# Reading a Binder Surface: Worked Problems on a Bacterial Isomerase

The patch studied here lies on a bacterial 2-hydroxychromene-2-carboxylate isomerase, a member of an enzyme family known from naphthalene breakdown. Its helices supply L40, G41, P42, F44, A45, D46, V90, R94, C148, P150, K153, L156, R157, D161 and R164. Loops add E9, A11, I39, W49, T50, T51 and the run P86, V87, R88, S89. The surface is thus mixed: greasy and small residues in one part, arginines in several others, and an occasional acid.

The binder is a 77-residue minibinder with three helices and two short strands. Structures and outcomes alike are computed here, never measured, so any effect on binding is a prediction.

Target sequence: MLKLEFWFEFASPYSYLAAVRIGDLGRAAGVEVVWRPFILGPIFADRGWTTSPFNLYPDKGQYMWRDVEREAEHQGVPFERPSIFPVRSVLAARVALLGVEEGFVEGFAREAFRAHFVRDEDLGSEEVIDSTLAAIGLEGSTVRARACGPAMKDKLRESVDRARSLGIFGAPSFVVGRELFWGNDRLERAIEFALSQRDVSG

Starting binder sequence: MLTREEAKKIFFEALDELGLGFFVQIEFDDSGELDLYVAPEERERLKEALSEIYEEAESEEEAKRRARELFEAFRRR

Backbone model:
Amino acid sequence: MLKLEFWFEFASPYSYLAAVRIGDLGRAAGVEVVWRPFILGPIFADRGWTTSPFNLYPDKGQYMWRDVEREAEHQGVPFERPSIFPVRSVLAARVALLGVEEGFVEGFAREAFRAHFVRDEDLGSEEVIDSTLAAIGLEGSTVRARACGPAMKDKLRESVDRARSLGIFGAPSFVVGRELFWGNDRLERAIEFALSQRDVSG
Amino acid sequence: MLTREEAKKIFFEALDELGLGFFVQIEFDDSGELDLYVAPEERERLKEALSEIYEEAESEEEAKRRARELFEAFRRR
Repeated sequence: MLKLEFWFEFASPYSYLAAVRIGDLGRAAGVEVVWRPFILGPIFADRGWTTSPFNLYPDKGQYMWRDVEREAEHQGVPFERPSIFPVRSVLAARVALLGVEEGFVEGFAREAFRAHFVRDEDLGSEEVIDSTLAAIGLEGSTVRARACGPAMKDKLRESVDRARSLGIFGAPSFVVGRELFWGNDRLERAIEFALSQRDVSG
Repeated sequence: MLTREEAKKIFFEALDELGLGFFVQIEFDDSGELDLYVAPEERERLKEALSEIYEEAESEEEAKRRARELFEAFRRR
């Protein structure tokens, strides 16, 4: 099966826009979407950044929020600018990583993104995470506890270190083999690239 | 002497007050050990410093003051 790695950050509005559509697009194209939860904040901190570029440069931030709104309208999906930006995302990412192993990552990620970018809920809150898990039919606090338990202890750190090694500098990012595509507007290009590799991989 | 939950709350408050909550994300694992996502070269230094605060502080106010000082030094880098 042709594979496309989807590296996403729950604090990223463009990751939300990609997450809403990438599952259906991958299935329609015959490309397996490999969901790769990570957190972008530590990667920004590597460069000495202790605020978002969009908060540091107000004109770019204003442009980004308007651009996200336009793109959400174009895609026909709901979007509300969150009151907390960027949100603390480690807890959601840990749960999503358990979801990769247990088969609920797509459902959880879509619901968590909706909680944040449609309902303005704080993904740093255990209550919000538990409600999000409950909305997809899981026992919230029990699943959250496993995601933070010894079996999962190193997984998010390993994911962030892997993102570093791949040269990921933003979210969403799409990885096909050694090729990196960055941005929601590169999703279809990444799928096209994955399909072009069918003839080579054989 | 702080509990794990008290320390976590205080460290989160210090980070949030400094605007660092997205950039310096911390957790306690089930064994009570601090887990950090900063770059590897800073990971052990920050872990040790935070552990010292957690183990030594005699009050929540002392712990928060020391945590803020530590995180402010990190921000200045």

Modelling finds no reliable placement for the starting binder, so its contacts are unknown. Each variant is compared with the best design so far, and its changes are kept only if it does better.

## L20F

Problem: L20 sits in the loop after helix 1. No contact can be assigned to it yet. What happens when this leucine becomes the larger, aromatic phenylalanine?

Solution: The modelled interaction gets weaker, and the start remains the best design so far. F20 has no dependable placement either, so the contacts cannot say why; added bulk may simply not suit this loop.

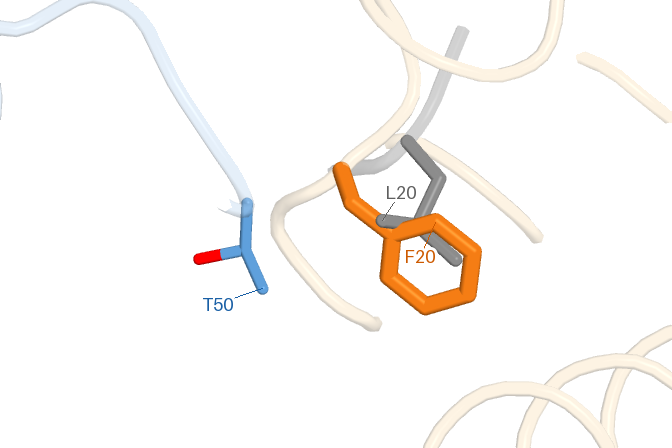
Close-up of L20F, with the old side chain in gray, the new one in orange and target residue T50 in blue. Here and below, any dashes link polar atoms that lie close in one sampled model; some don't hold up in repeat predictions, and the text doesn't count them.

## G19S/L20R/F23Y/D30T

Problem: Four loop residues change together. G19 gains a small polar side chain, L20 a positive charge and F23 a hydroxyl, while D30 loses its negative charge. None has a known contact beforehand. Does a more polar set of loops help?

Solution: Predicted affinity decreases, and none of the four is kept. The variant has no trustworthy pose, so the contacts give no explanation and no single change can be blamed.

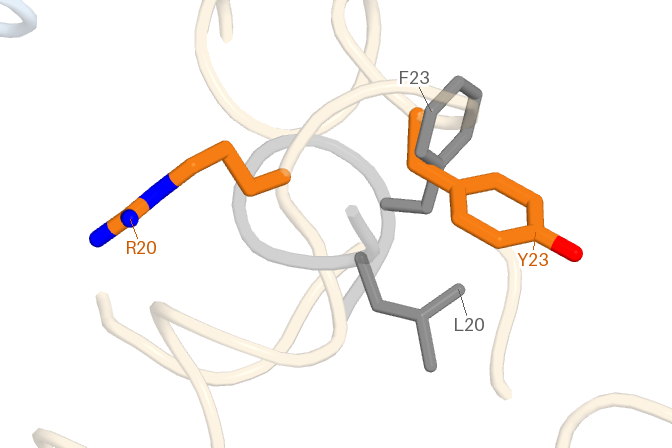
Close-up of F23Y and L20R, with the old binder laid onto the new pose and no target residue close enough to be drawn.

## E27D

Problem: E27 lies on strand 1, its partner still unknown. Aspartate keeps the negative charge on a side chain one carbon shorter. Does the length matter?

Solution: The modelled interaction is about as strong as before, so the start stands and E27 stays. D27 is placed in a salt bridge with the target's R94. An acid here plausibly suits that arginine, and the shorter one brings no clear advantage.

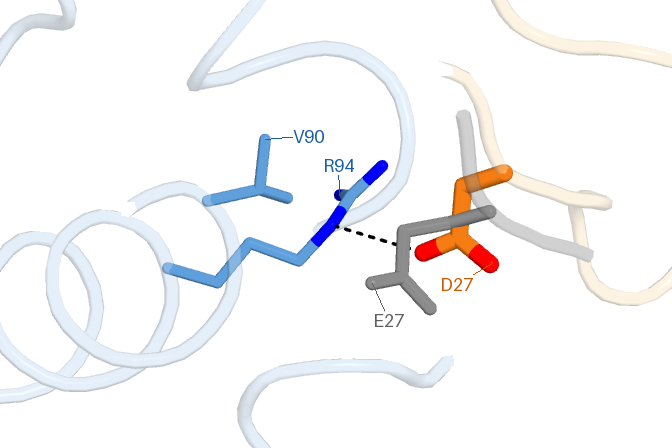
Close-up of E27D with target residues V90 and R94.

## F12D

Problem: F12 is on helix 1, again without an assigned contact. The change swaps a large greasy ring for a small acid. What does the target make of it?

Solution: Predicted affinity increases, and D12 is carried forward. It now lies against the target's R88, forming a salt bridge with it and a hydrogen bond from the binder's backbone. Opposite charges are the likely reason.

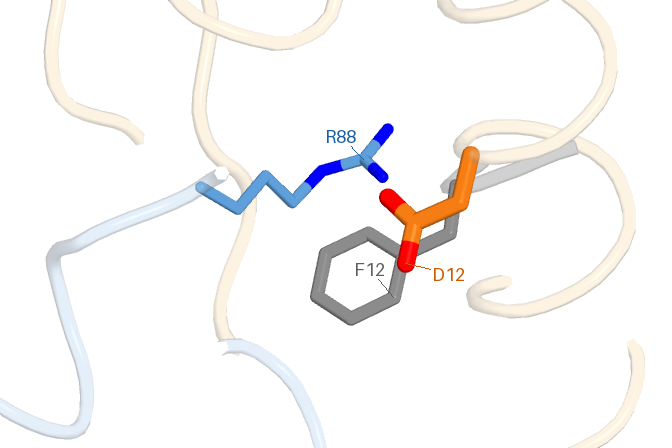
Close-up of F12D with target residue R88.

## D30S/R43H

Problem: With D12 in place, contacts can be read. D30, in a loop, grazes the target's P150. R43, on helix 2, lies along R157, another positive charge. What if D30 becomes serine and R43 histidine?

Solution: This variant is predicted to bind less well, and both changes are dropped. S30 still only grazes P150, and H43 keeps just a marginal contact with R157. Elsewhere, E27 loses its salt bridge with R94 and Y37 its packing on R157. Those losses fit the result, but the two changes are not separated.

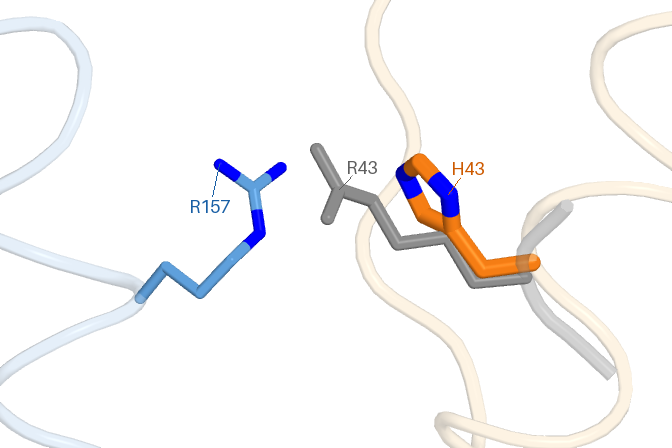
Close-up of R43H with target residue R157.

## G21K/Q25K/E27D/R75K

Problem: G21, in the loop before strand 1, has a marginal contact with R88. On the strand, Q25 packs on V90 and its side chain hydrogen-bonds to the backbone of S89 and V90, while E27 pairs with R94. R75, on helix 3, packs on T50. Can two new lysines, a shorter acid and an arginine-to-lysine swap fit here?

Solution: The modelled interaction gets much weaker, and all four changes are discarded. No reliable pose survives. New positive charge at 21 and 25, near R88 and R94, may be repelled, though the group cannot be untangled.

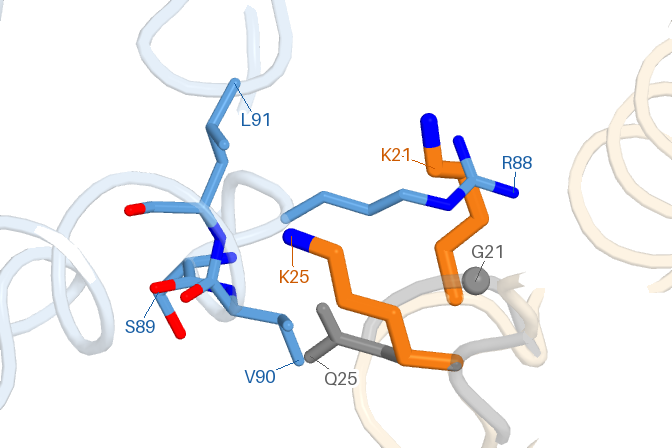
Close-up of Q25K and G21K, with the variant laid onto the earlier design's pose and target residues R88, S89, V90 and L91.

## Q25A/D35A

Problem: Q25 makes its side-chain hydrogen bonds to the backbone of S89 and V90. D35, on strand 2, forms a salt bridge with R157. Alanine at both places removes the polar groups. How much do they matter?

Solution: Predicted affinity decreases, so Q25 and D35 stay. The pose is no longer dependable. Alanine can make neither the hydrogen bonds nor the salt bridge, which probably accounts for the loss, but the shares of the two positions remain unknown.

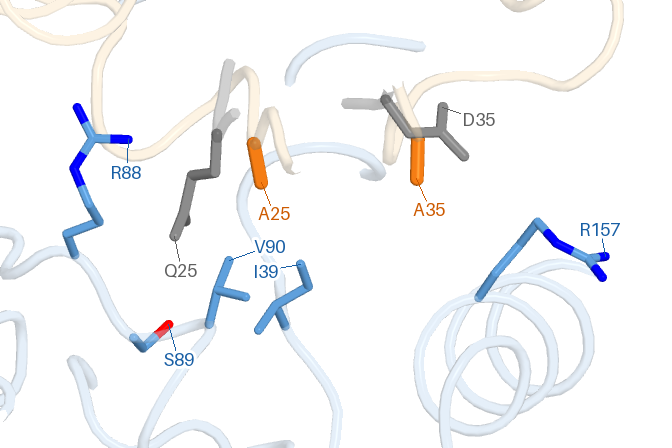
Close-up of Q25A and D35A with target residues I39, R88, S89, V90 and R157.

## D35N

Problem: Now D35 changes alone. Asparagine has nearly the same size and stays polar, but has no charge. Is shape enough opposite R157?

Solution: It is not, by this prediction: the modelled interaction weakens, and D35 is retained. N35 has no lasting contact with the target, and the neighboring L36 loses its backbone hydrogen bond to R157. Because this is a single change, the lost negative charge is a likely cause.

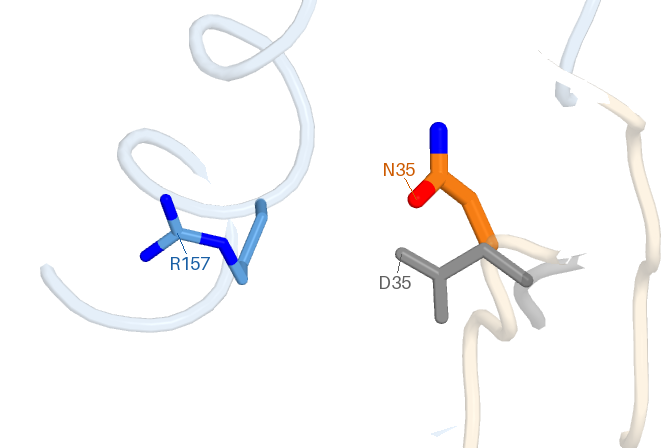
Close-up of D35N with target residue R157.

## F23V/R75K

Problem: F23, in the loop before strand 1, packs broadly on F44, W49, T50, T51 and S52. R75, on helix 3, packs on T50. What follows when the phenylalanine shrinks to valine and the arginine becomes lysine?

Solution: Predicted affinity increases, and V23 and K75 both join the best design so far. Yet V23 touches only G41 and T50, K75 still packs on T50, and Y37 loses a hydrogen bond to R94. The contacts do not explain the gain, nor show which change brings it.

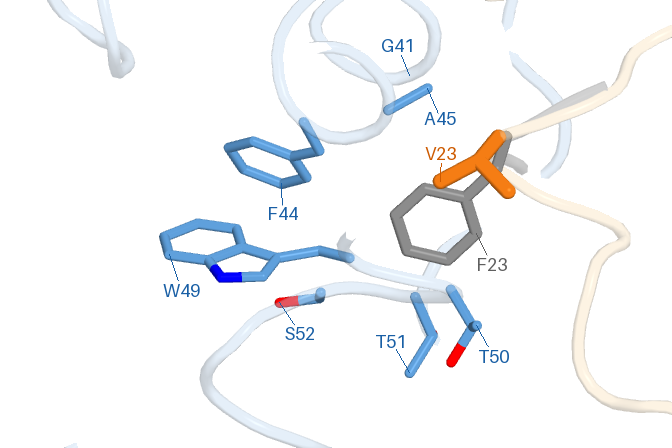
Close-up of F23V with target residues G41, F44, A45, W49, T50, T51 and S52.

## D16W/F22I

Problem: D16, on helix 1, forms a salt bridge with R88. F22, in the loop before strand 1, packs among E9, A11, L40, G41, F44 and P86. Can tryptophan replace the acid while isoleucine replaces the ring?

Solution: The variant is predicted to be far weaker, and D16 and F22 remain. No dependable pose is left. Tryptophan cannot pair with R88, and isoleucine lacks an aromatic ring; either could matter, and the trial does not separate them.

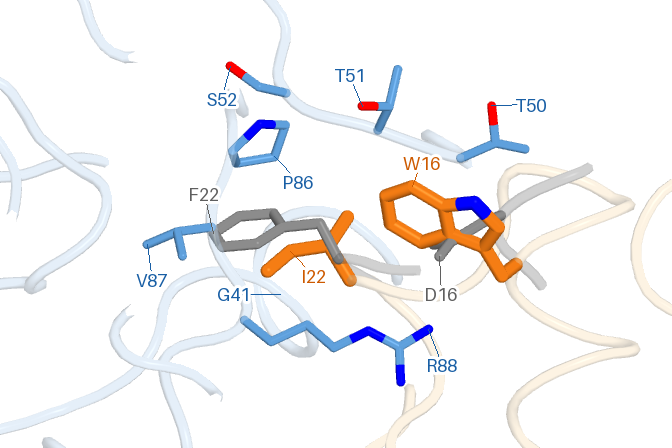
Close-up of F22I and D16W with target residues G41, T50, T51, S52, P86, V87 and R88.

## A39Y/K75D

Problem: A39, in the loop before helix 2, packs on the target's A45. K75, on helix 3, packs on T50. How do a bulky tyrosine and a short acid fare in their places?

Solution: Predicted affinity falls sharply, and neither change is kept. Y39 reaches both A45 and D46, and Y37 regains its hydrogen bond to R94, but D75 only skims T50. The shorter side chain may cost packing there, although so small a shift hardly explains so large a drop.

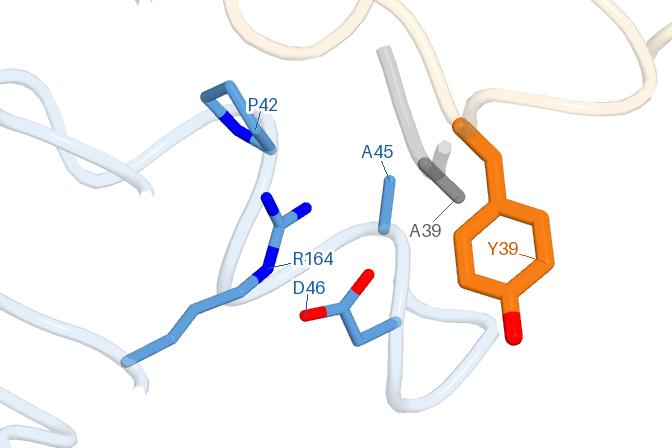
Close-up of A39Y with target residues P42, A45, D46 and R164.

## P40K/F74W

Problem: P40, at the start of helix 2, packs on R164. F74, on helix 3, has no lasting target contact. What do a long, charged lysine and a larger aromatic ring do?

Solution: The modelled interaction becomes far stronger, and K40 and W74 are carried forward. K40 still packs on R164 and adds a backbone hydrogen bond to D46. W74 has no steady contact of its own. V23 now also packs on A45, while Y37 packs on P42 and hydrogen-bonds to R94. This wider contact fits the gain, but credit cannot be divided between the changes.

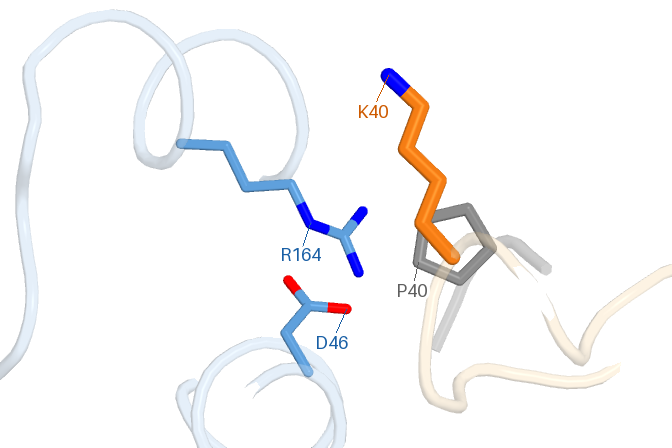
Close-up of P40K with target residues D46 and R164.

## V23G

Problem: V23 packs on G41, A45 and T50. Glycine at this position would remove the side chain altogether. Does the loop need it?

Solution: Apparently so: predicted affinity drops by a large margin, and V23 stays. G23 keeps only faint contacts with the same three residues, and K75 loses its packing on T50. With no side chain to bury, the loop probably gives up greasy contact.

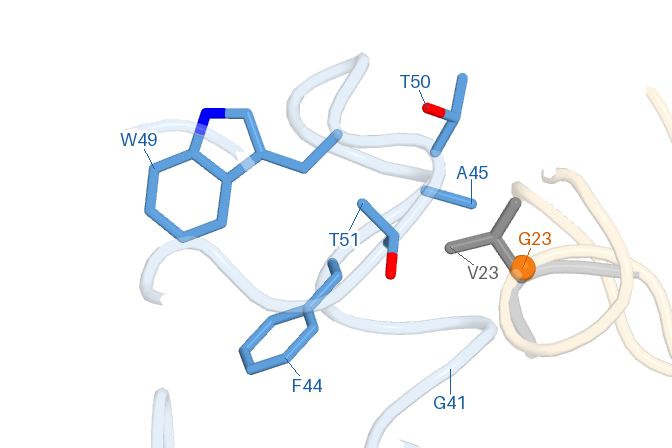
Close-up of V23G with target residues G41, F44, A45, W49, T50 and T51.

## L20I/Q25E/D35A/A39E

Problem: L20 packs on T50 and A39 on A45. Q25 packs on R88 and V90 and hydrogen-bonds to the backbone of S89 and V90. D35 holds its salt bridge with R157. Can isoleucine, glutamate, alanine and glutamate, respectively, take over?

Solution: The modelled interaction is much weaker, and the whole set is dropped. I20 and E39 have only marginal contacts. E25 keeps its packing and the bond to V90 but loses the one to S89, and A35 has no steady contact. Backbone hydrogen bonds from L36 to R157 and V38 to R164 vanish too. Losing the charge at 35 likely contributes, in line with D35N, but the other shares are unclear.

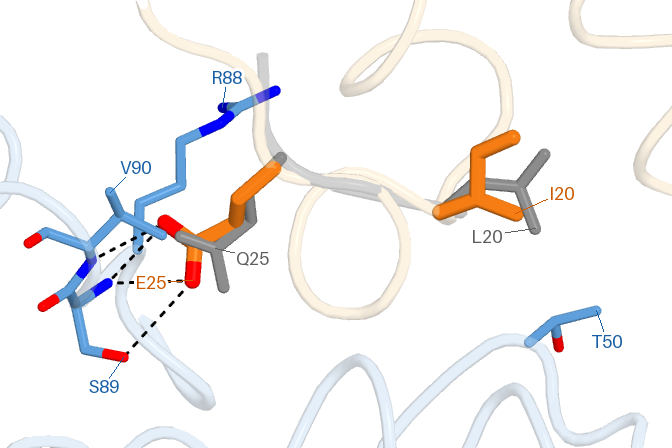
Close-up of Q25E and L20I with target residues T50, R88, S89 and V90.

## R4P/V38T/R43E/S59T

Problem: R4, on helix 1, and S59, in a loop, have no lasting target contact. V38, in the loop before helix 2, makes a backbone hydrogen bond to R164. R43 packs on R157 despite their like charges. What happens when these become proline, threonine, glutamate and threonine?

Solution: Predicted affinity increases, and all four changes are kept. E43 forms a salt bridge with R157, and K40 gains one with D161, though it also sits near the like-charged R164. T38 keeps its backbone bond; P4 and T59 still touch nothing lastingly. D12 loses its backbone bond to R88, and Y37 its packing on P42. Replacing repulsion with attraction at 43 is a plausible source of the gain, though not an isolated one.

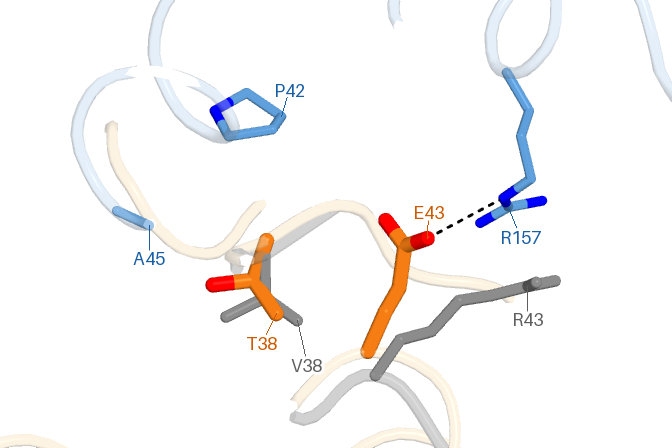
Close-up of V38T and R43E with target residues P42, A45 and R157.

## D12N/K40E

Problem: D12 packs on R88 and forms a salt bridge with it. K40 pairs with D161, packs on R164 and makes a backbone hydrogen bond to D46. What if the acid loses its charge and the lysine's charge is reversed?

Solution: The modelled interaction is essentially unchanged, so D12 and K40 stay. N12 still packs on R88 and hydrogen-bonds to it. E40 keeps the backbone bond and its packing on R164, but now sits near the like-charged D161. K8 gains a salt bridge with the target's E126, while E27 loses its own with R94. These gains and losses may roughly cancel.

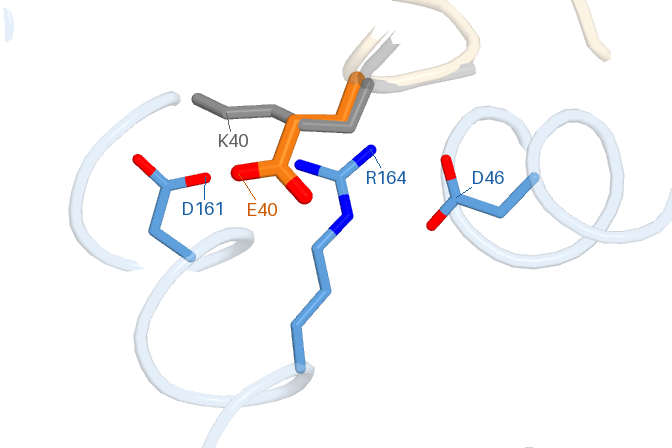
Close-up of K40E with target residues D46, D161 and R164.

## The overall best, and what this target wants

The overall best is the R4P/V38T/R43E/S59T variant, which also carries F12D, F23V, R75K, P40K and F74W. It is predicted to bind far better than the start, and its modelled placement is now reliable.

Final binder sequence: MLTPEEAKKIFDEALDELGLGFVVQIEFDDSGELDLYTAKEEEERLKEALSEIYEEAETEEEAKRRARELFEAWKRR

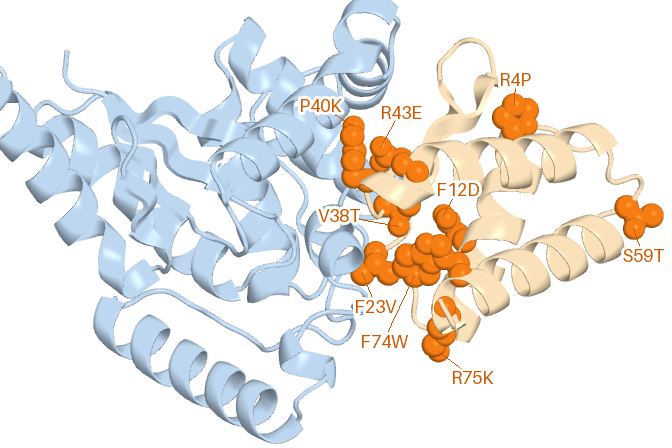
The whole final complex, with the target in pale blue, the binder in pale orange, and the side chains that differ from the start as orange spheres.

The predictions favor negative charge facing the target's arginines. D35 and E43 pair with R157, D12 and D16 with R88, and E27 with R94. The case is clearest at 35, where losing the charge alone weakens the prediction. At 12, the acid beats phenylalanine, but asparagine holds level when K40E accompanies it. At 27, aspartate alone does about as well as glutamate. At 43, the benefit of an acid is likely but unisolated.

The greasy part of the patch asks for fitted side chains. F22 fills the pocket around L40, F44 and P86, L20 packs on T50, and a medium-sized V23 is favored: glycine there is far worse, while valine's gain over phenylalanine came alongside R75K. Small A39 suits A45, since both larger replacements sat in losing groups.

Between these areas, Q25 reaches the backbone of S89 and V90, and every group that replaced it lost. K40 sits between D161 and R164, so its charge is less decisive than its place.

What to avoid, then, is removing the charge at 35, emptying position 23 or enlarging L20 to phenylalanine. More tentatively, avoid adding positive charge near R88 and R94, or disturbing D16, F22 and Q25, whose changes were tested only in company.